Researcher: The target is acetolactate synthase from Rhodobacterales.

Target sequence: MVPVPSGQHVELTEVLLDDTPGETWARFRFVAPQIARDGGDISYETAIADMDALCRGLILPYLEEYDLDPRRIVISLSDRDVPFGAADPDATQFFEAYRPNAADCIWEEF

Starting nanobody: QVQLQESGGGLVQAGGSLRLSCAASGHTSSIYVMGWFRQAPGKEREFVGAIEWRAGETSYADSVKDRFTISRDNAKNTVYLEMNNLKPEDTAVYYCAASKSPYNLSNREKDYDYWGQGTQVTVSS

Structure prediction before any mutation:
Amino acid sequence: MVPVPSGQHVELTEVLLDDTPGETWARFRFVAPQIARDGGDISYETAIADMDALCRGLILPYLEEYDLDPRRIVISLSDRDVPFGAADPDATQFFEAYRPNAADCIWEEF
Amino acid sequence: QVQLQESGGGLVQAGGSLRLSCAASGHTSSIYVMGWFRQAPGKEREFVGAIEWRAGETSYADSVKDRFTISRDNAKNTVYLEMNNLKPEDTAVYYCAASKSPYNLSNREKDYDYWGQGTQVTVSS
């Protein structure tokens, strides 16, 4: 259980270092059942604030602890366990990407 | 309103490579997912692969996995489909599609809101 501003249940399920973009991206994958379109009460707008908090409060400390220096941090929230690279049309998944800066997560428009 | 324009189709020998492009214009800030679909003569249109716009996460149909790669150029609002080791079975009209919903990386046609006109890919033996 990882605390976030909305108070929703969020659990980290996987961390991947992905070099396929030509630089290292650190992908942090979470399950958050309350974002489900059917029966959930967490909107995309609410989840954005939660993902910002995860990046600053969990991910930056994780990178420091394990001496990781990715070019990008990618967060995925899924209402259920969706394998990396799977297309599950019944799942709800929210994604965000950040450039890590020593003390901050910089949201980048792509 | 978003407009999608595919390009790069053509005739290629089996075992060859081809790169398709899909340029998005208009209200592109509303796009969350870009997908590629294809339709062979006499068959239903089928999912090829998709990319999530922010995260660059991709998914592929099993029939093209490890041969096709989707990438994007954020500055140009363009996605690419790189097709390698092409087979005659890959012959089809290829369509680019985009979803305005933030809700999933989907393989279902009905989850895509905008569609291009298609580009023909023909793989000869």
């Amino acid at each position: 259980m990882v605390p976030v501003p909305s108070g929703q249940h969020v659990e980290l399920t996987e961390v991947l270092l992905d070099d396929t973009p030509g630089e290292t991206w650190a992908r942090f994958r979470f399950v958050a059942p309350q974002i489900a379109r059917d029966g959930g009460d967490i909107s995309y707008e609410t989840a954005i604030a939660d993902m910002d908090a995860l990046c600053r409060g969990l991910i930056l400390p994780y990178l420091e602890e394990y001496d990781l220096d990715p070019r990008r941090i990618v967060i995925s929230l899924s209402d259920r366990d969706v394998p990396f690279g799977a297309a599950d049309p019944d799942a709800t998944q929210f994604f965000e990407a950040y450039r890590p800066n020593a003390a901050d997560c910089i949201w980048e428009e792509f | 309103q978003v407009q999608l324009q595919e390009s790069g189709g053509g005739l290629v020998q089996a075992g060859g490579s081809l790169r398709l492009s899909c340029a998005a214009s208009g209200h592109t800030s509303s796009i969350y997912v870009m997908g590629w679909f294809r339709q062979a003569p006499g068959k239903e249109r089928e999912f090829v692969g998709a990319i999530e716009w922010r995260a660059g996460e991709t998914s592929y149909a099993d029939s093209v996995k490890d041969r096709f790669t989707i990438s994007r150029d954020n500055a140009k609002n363009t996605v690419y489909l790189e097709m390698n080791n092409l087979k005659p079975e890959d012959t089809a009209v290829y369509y680019c599609a985009a979803s305005k919903s933030p809700y999933n990386l989907s393989n279902r046609e009905k989850d895509y809101d905008y569609w291009g006109q298609g580009t023909q890919v023909t793989v000869s033996s």

Modeller: Every structure and outcome here is a computed prediction, not a laboratory measurement.

Researcher: Numbering each chain sequentially, how do the binder changes S59->K and N104->D fare?

Modeller: The candidate ranks far worse than the start. S59 in CDR2 and N104 in CDR3 originally hydrogen-bond to a target loop's backbone, at G85, A87 and P89. Charges may suit these spots poorly, but no reliable pose emerges to show why.

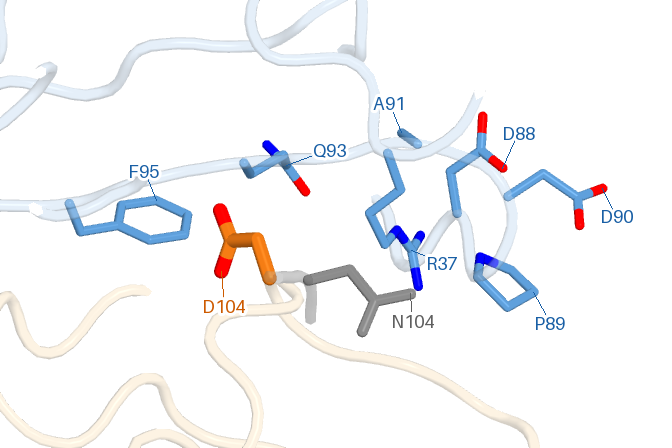
N104->D overlaid on the earlier pose near target P89 and D90, with the old side chain gray, the new orange and target residues blue. In every panel, a dashed line is a polar contact in that particular model; the text goes by what most predictions agree on, which may be fewer bonds.

Researcher: What about S59->F with S106->Y?

Modeller: That ranks worse. F59 rests against target A86 and A87 without serine's hydrogen bonds, while Y106 in CDR3 only grazes target F95. Binder Y103 and N104 also lose backbone hydrogen bonds, perhaps displaced by the added bulk.

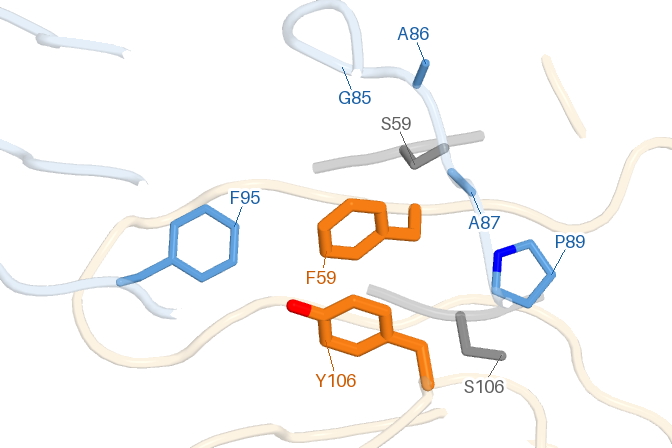
S59->F and S106->Y near target A86, A87 and F95.

Researcher: And R54->S, in CDR2?

Modeller: Far worse, with no dependable pose. R54 forms a salt bridge with target E96, hydrogen-bonds to the target backbone at A97 and E108, and lies against target W107 and F110. Serine presumably lacks the necessary reach and charge.

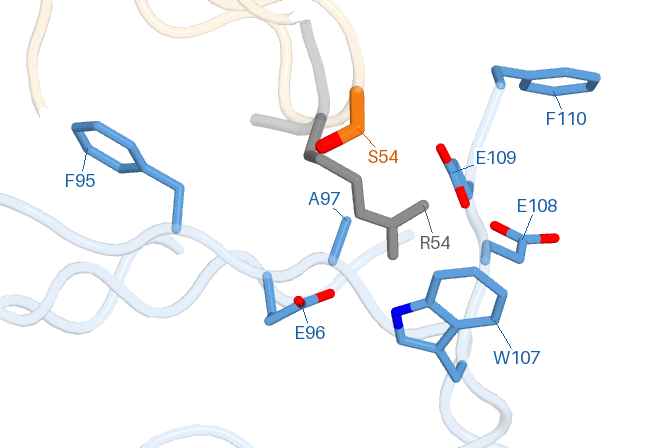
R54->S near target E96, W107 and F110.

Researcher: How do P102->I and L105->N do in CDR3?

Modeller: They rank far worse. I102 keeps proline's contact with target Y44, and N105 hydrogen-bonds to target Q93, which leucine hardly reaches. However, binder Y32 loses target Y44, and R54 gains a bond there while losing target A97 and W107. That rearrangement may outweigh the gains.

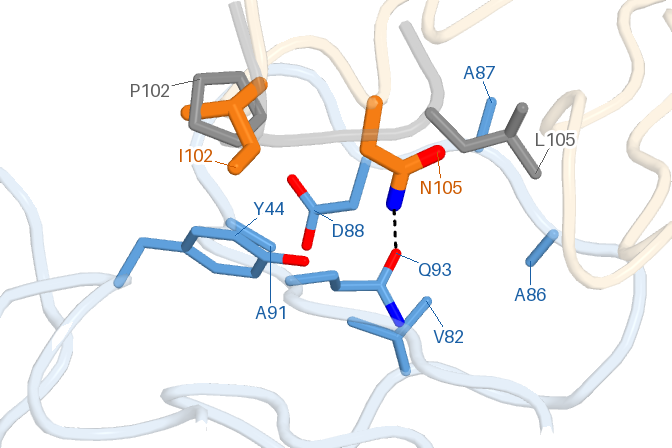
P102->I and L105->N near target Y44 and Q93.

Researcher: What does R54->V do?

Modeller: It ranks far worse. Valine touches target E96, but its short, nonpolar side chain cannot supply arginine's salt bridge or hydrogen bonds.

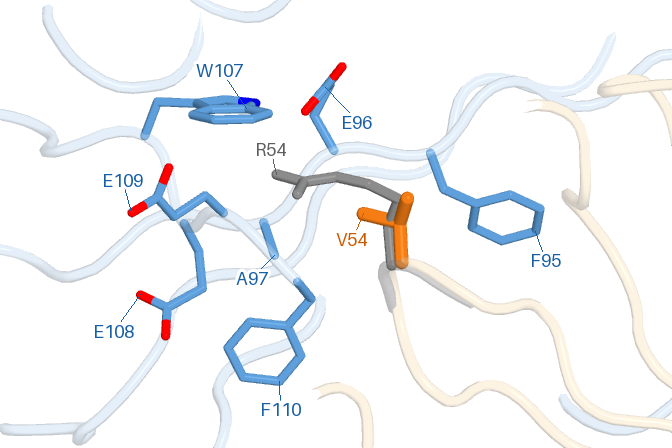
R54->V beside target E96, A97 and W107.

Researcher: And R54->K?

Modeller: This candidate ranks worse. Lysine keeps the salt bridge to target E96 and hydrogen-bonds to target Y44, but loses the backbone bonds and aromatic contacts. Charge seems to do only part of the job, with arginine's flat, hydrogen-bonding tip doing the rest.

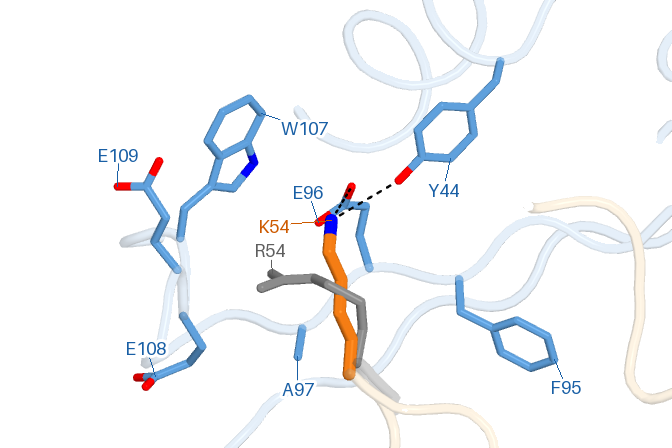
R54->K with target Y44, E96 and W107.

Researcher: What comes of A55->W with E57->N, both in CDR2?

Modeller: A far worse ranking, and no trustworthy pose. Both original residues touch target F95, and E57 also forms a salt bridge with target R29. Tryptophan may crowd the site, but the changes' effects cannot be separated.

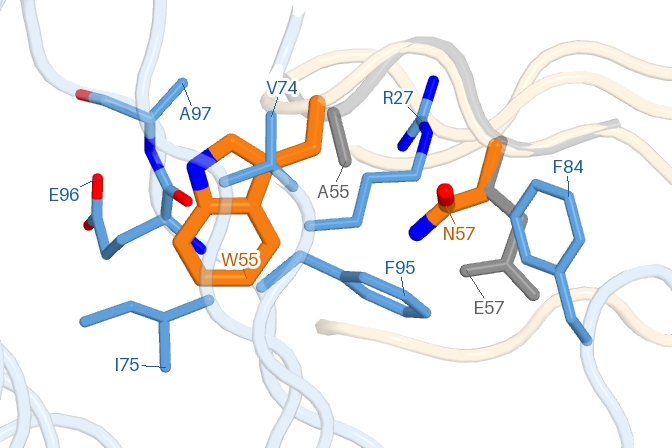
A55->W and E57->N overlaid on the earlier pose near target R27, F84 and F95.

Researcher: How about E57->Q with Y103->W?

Modeller: The pair ranks far worse. Q57 stays against target F84 and F95 but loses the salt bridge and a hydrogen bond to target G85. W103 keeps tyrosine's contacts with target R37, Q93 and F94, adding T92. Either change could be responsible.

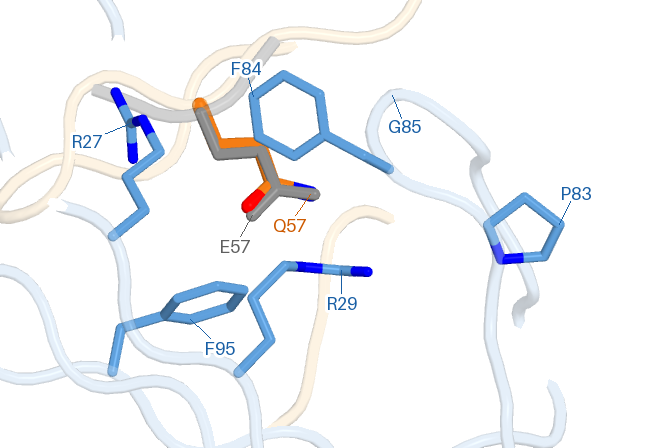
E57->Q near target R29, F84 and F95.

Researcher: And E52->N with E57->T?

Modeller: Far worse, and the binder cannot be placed with confidence. Both CDR2 glutamates originally lie against target F95. Shorter side chains might cover that ring less well.

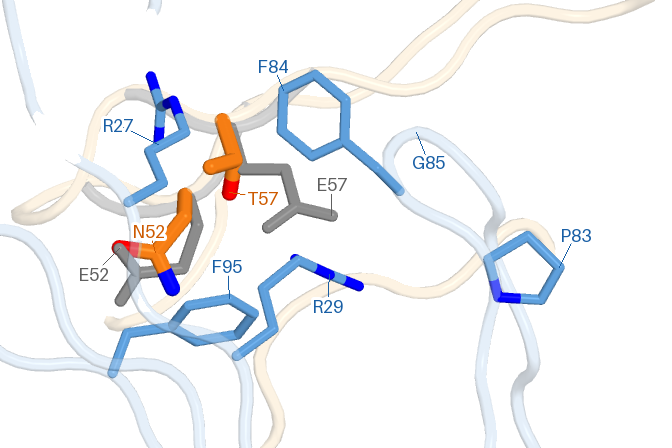
E52->N and E57->T overlaid on the earlier pose near target R29 and F95.

Researcher: Where does E57->I with P102->L land?

Modeller: It ranks far worse, without a reliable pose. Isoleucine cannot make glutamate's polar contacts, and leucine may loosen the loop where proline meets target Y44, but the cause is unresolved.

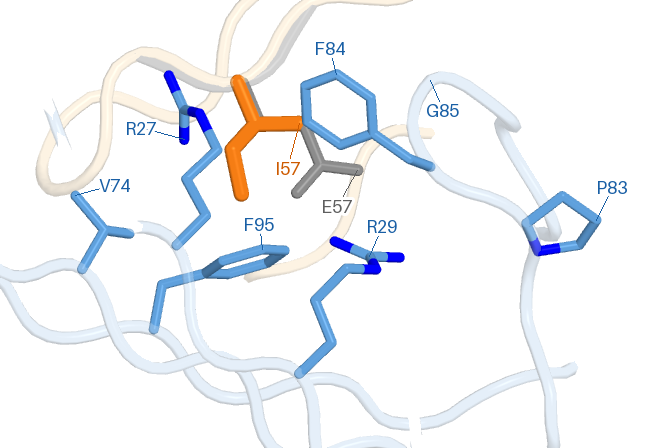
E57->I overlaid on the earlier pose near target R29, F84 and G85.

Researcher: What about S59->I with L105->I?

Modeller: This ranks better and becomes the running best. I59 trades serine's hydrogen bonds for packing along target G85, A86 and A87. I105 reaches target F95, whereas leucine only skims the target. Closer nonpolar contact plausibly helps, though neither change earns the credit alone.

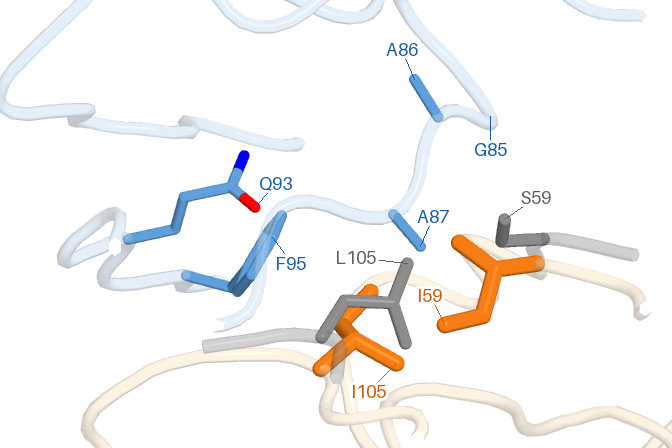
S59->I and L105->I near target G85, A86, A87 and F95.

Researcher: On that design, how do R54->T and Y103->W fare?

Modeller: They rank far worse than the running best. T54 merely touches target E96, while W103 preserves tyrosine's main contacts. Losing arginine is the likelier cause, given the single changes there, but tryptophan may contribute.

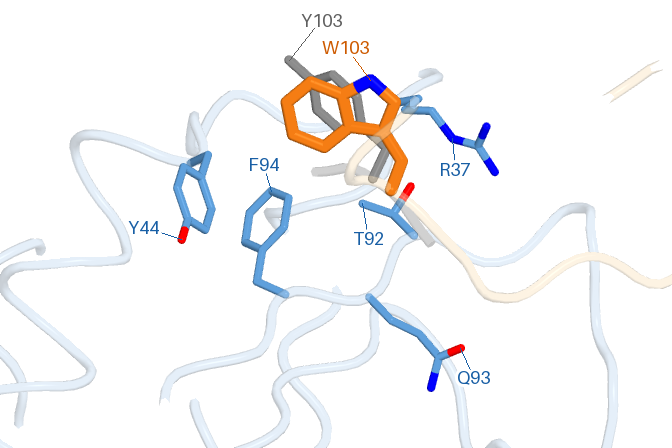
Y103->W beside target R37, Q93 and F94.

Researcher: And G56->W with N107->D?

Modeller: The candidate ranks better, so both carry forward. In CDR2, glycine scarcely meets the target, whereas W56 lies against target P21 and W25. In CDR3, D107 has less contact with target A87 than asparagine does. Binder R72 gains a hydrogen bond to target F110, and binder N104 loses one to target A91. The new ring packing may explain the gain, but it is not isolated.

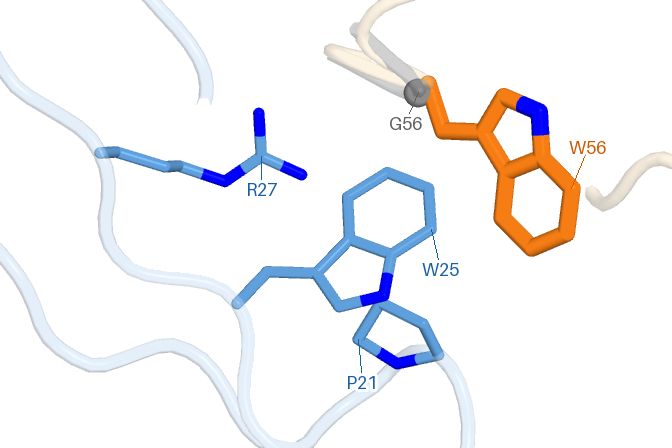
G56->W near target P21, W25 and R27.

Researcher: What happens with R54->E and N104->Y?

Modeller: They rank far worse. E54 puts a negative charge beside target E96, probably turning attraction into repulsion. Y104 touches target R37 and P89 but gives up asparagine's hydrogen bond to the P89 backbone.

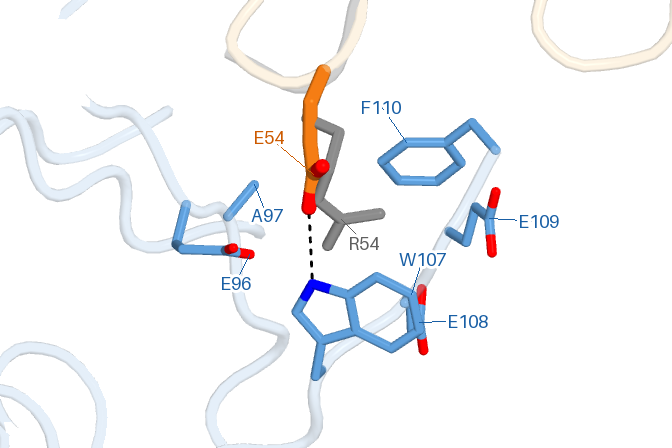
R54->E near target E96, W107 and E108.

Researcher: How does E57->Y compare?

Modeller: It ranks better and becomes the running best. Tyrosine gives up the salt bridge to target R29, but lies against target F84, G85 and F95 and hydrogen-bonds to the G85 backbone. Binder W56, Y103 and N104 gain hydrogen bonds, while R72 loses its own. The charge appears dispensable when a side chain supplies both packing and that backbone bond.

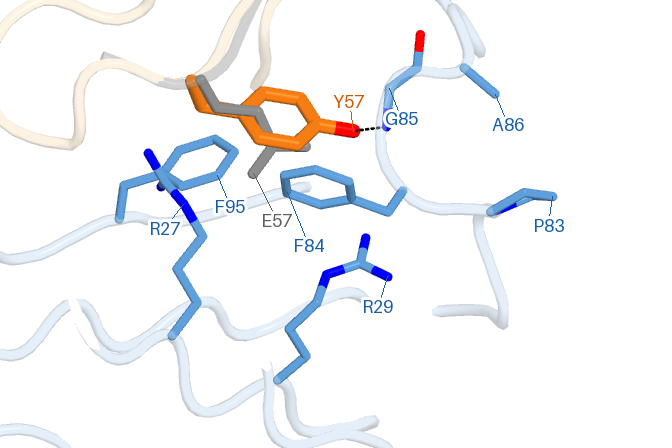
E57->Y with target R29, F84, G85 and F95.

Researcher: And Y57->W?

Modeller: That ranks far worse, with no credible pose. The larger ring may not fit by target F84 and F95, and it lacks tyrosine's hydroxyl.

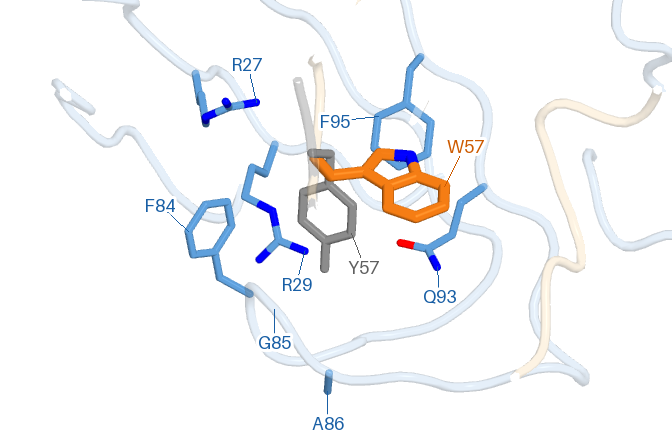
Y57->W overlaid on the earlier pose near target F84, G85 and F95.

Researcher: Which design is best overall?

Modeller: The one carrying G56->W, E57->Y, S59->I, L105->I and N107->D. It ranks far better than the start, and its predicted interface is confident.

Its sequence: QVQLQESGGGLVQAGGSLRLSCAASGHTSSIYVMGWFRQAPGKEREFVGAIEWRAWYTIYADSVKDRFTISRDNAKNTVYLEMNNLKPEDTAVYYCAASKSPYNISDREKDYDYWGQGTQVTVSS

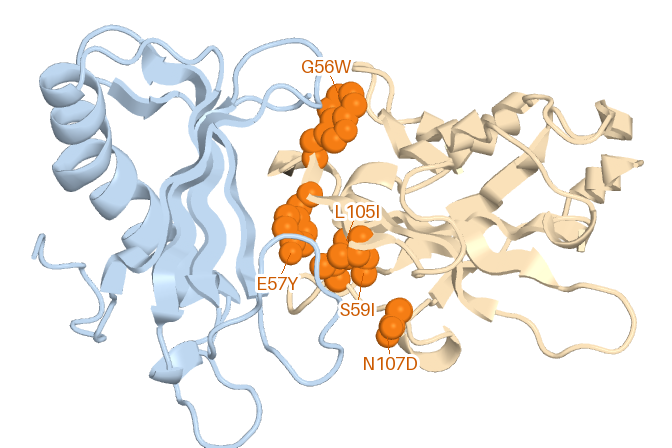
The final complex, with the target pale blue, the binder pale orange and side chains that differ from the start as orange spheres.

Researcher: What does this target want from a binder?

Modeller: In CDR2, the predictions favor arginine at 54, engaging target E96 and the nearby backbone and rings, and tyrosine at 57, against target F84, G85 and F95. With support only from paired changes, they also favor tryptophan at 56 against target P21 and W25, and isoleucines at 59 and 105 against target A87 and F95, respectively.

In CDR3, the best design keeps P102 on target Y44, Y103 and N104 hydrogen-bonded to the target backbone, and R108 paired with target D90.

The predictions disfavor replacing binder R54, even with lysine, and placing tryptophan at 57. Lysine or phenylalanine at 59 and tryptophan at 55 or 103 also merit caution, though each appears only alongside another change.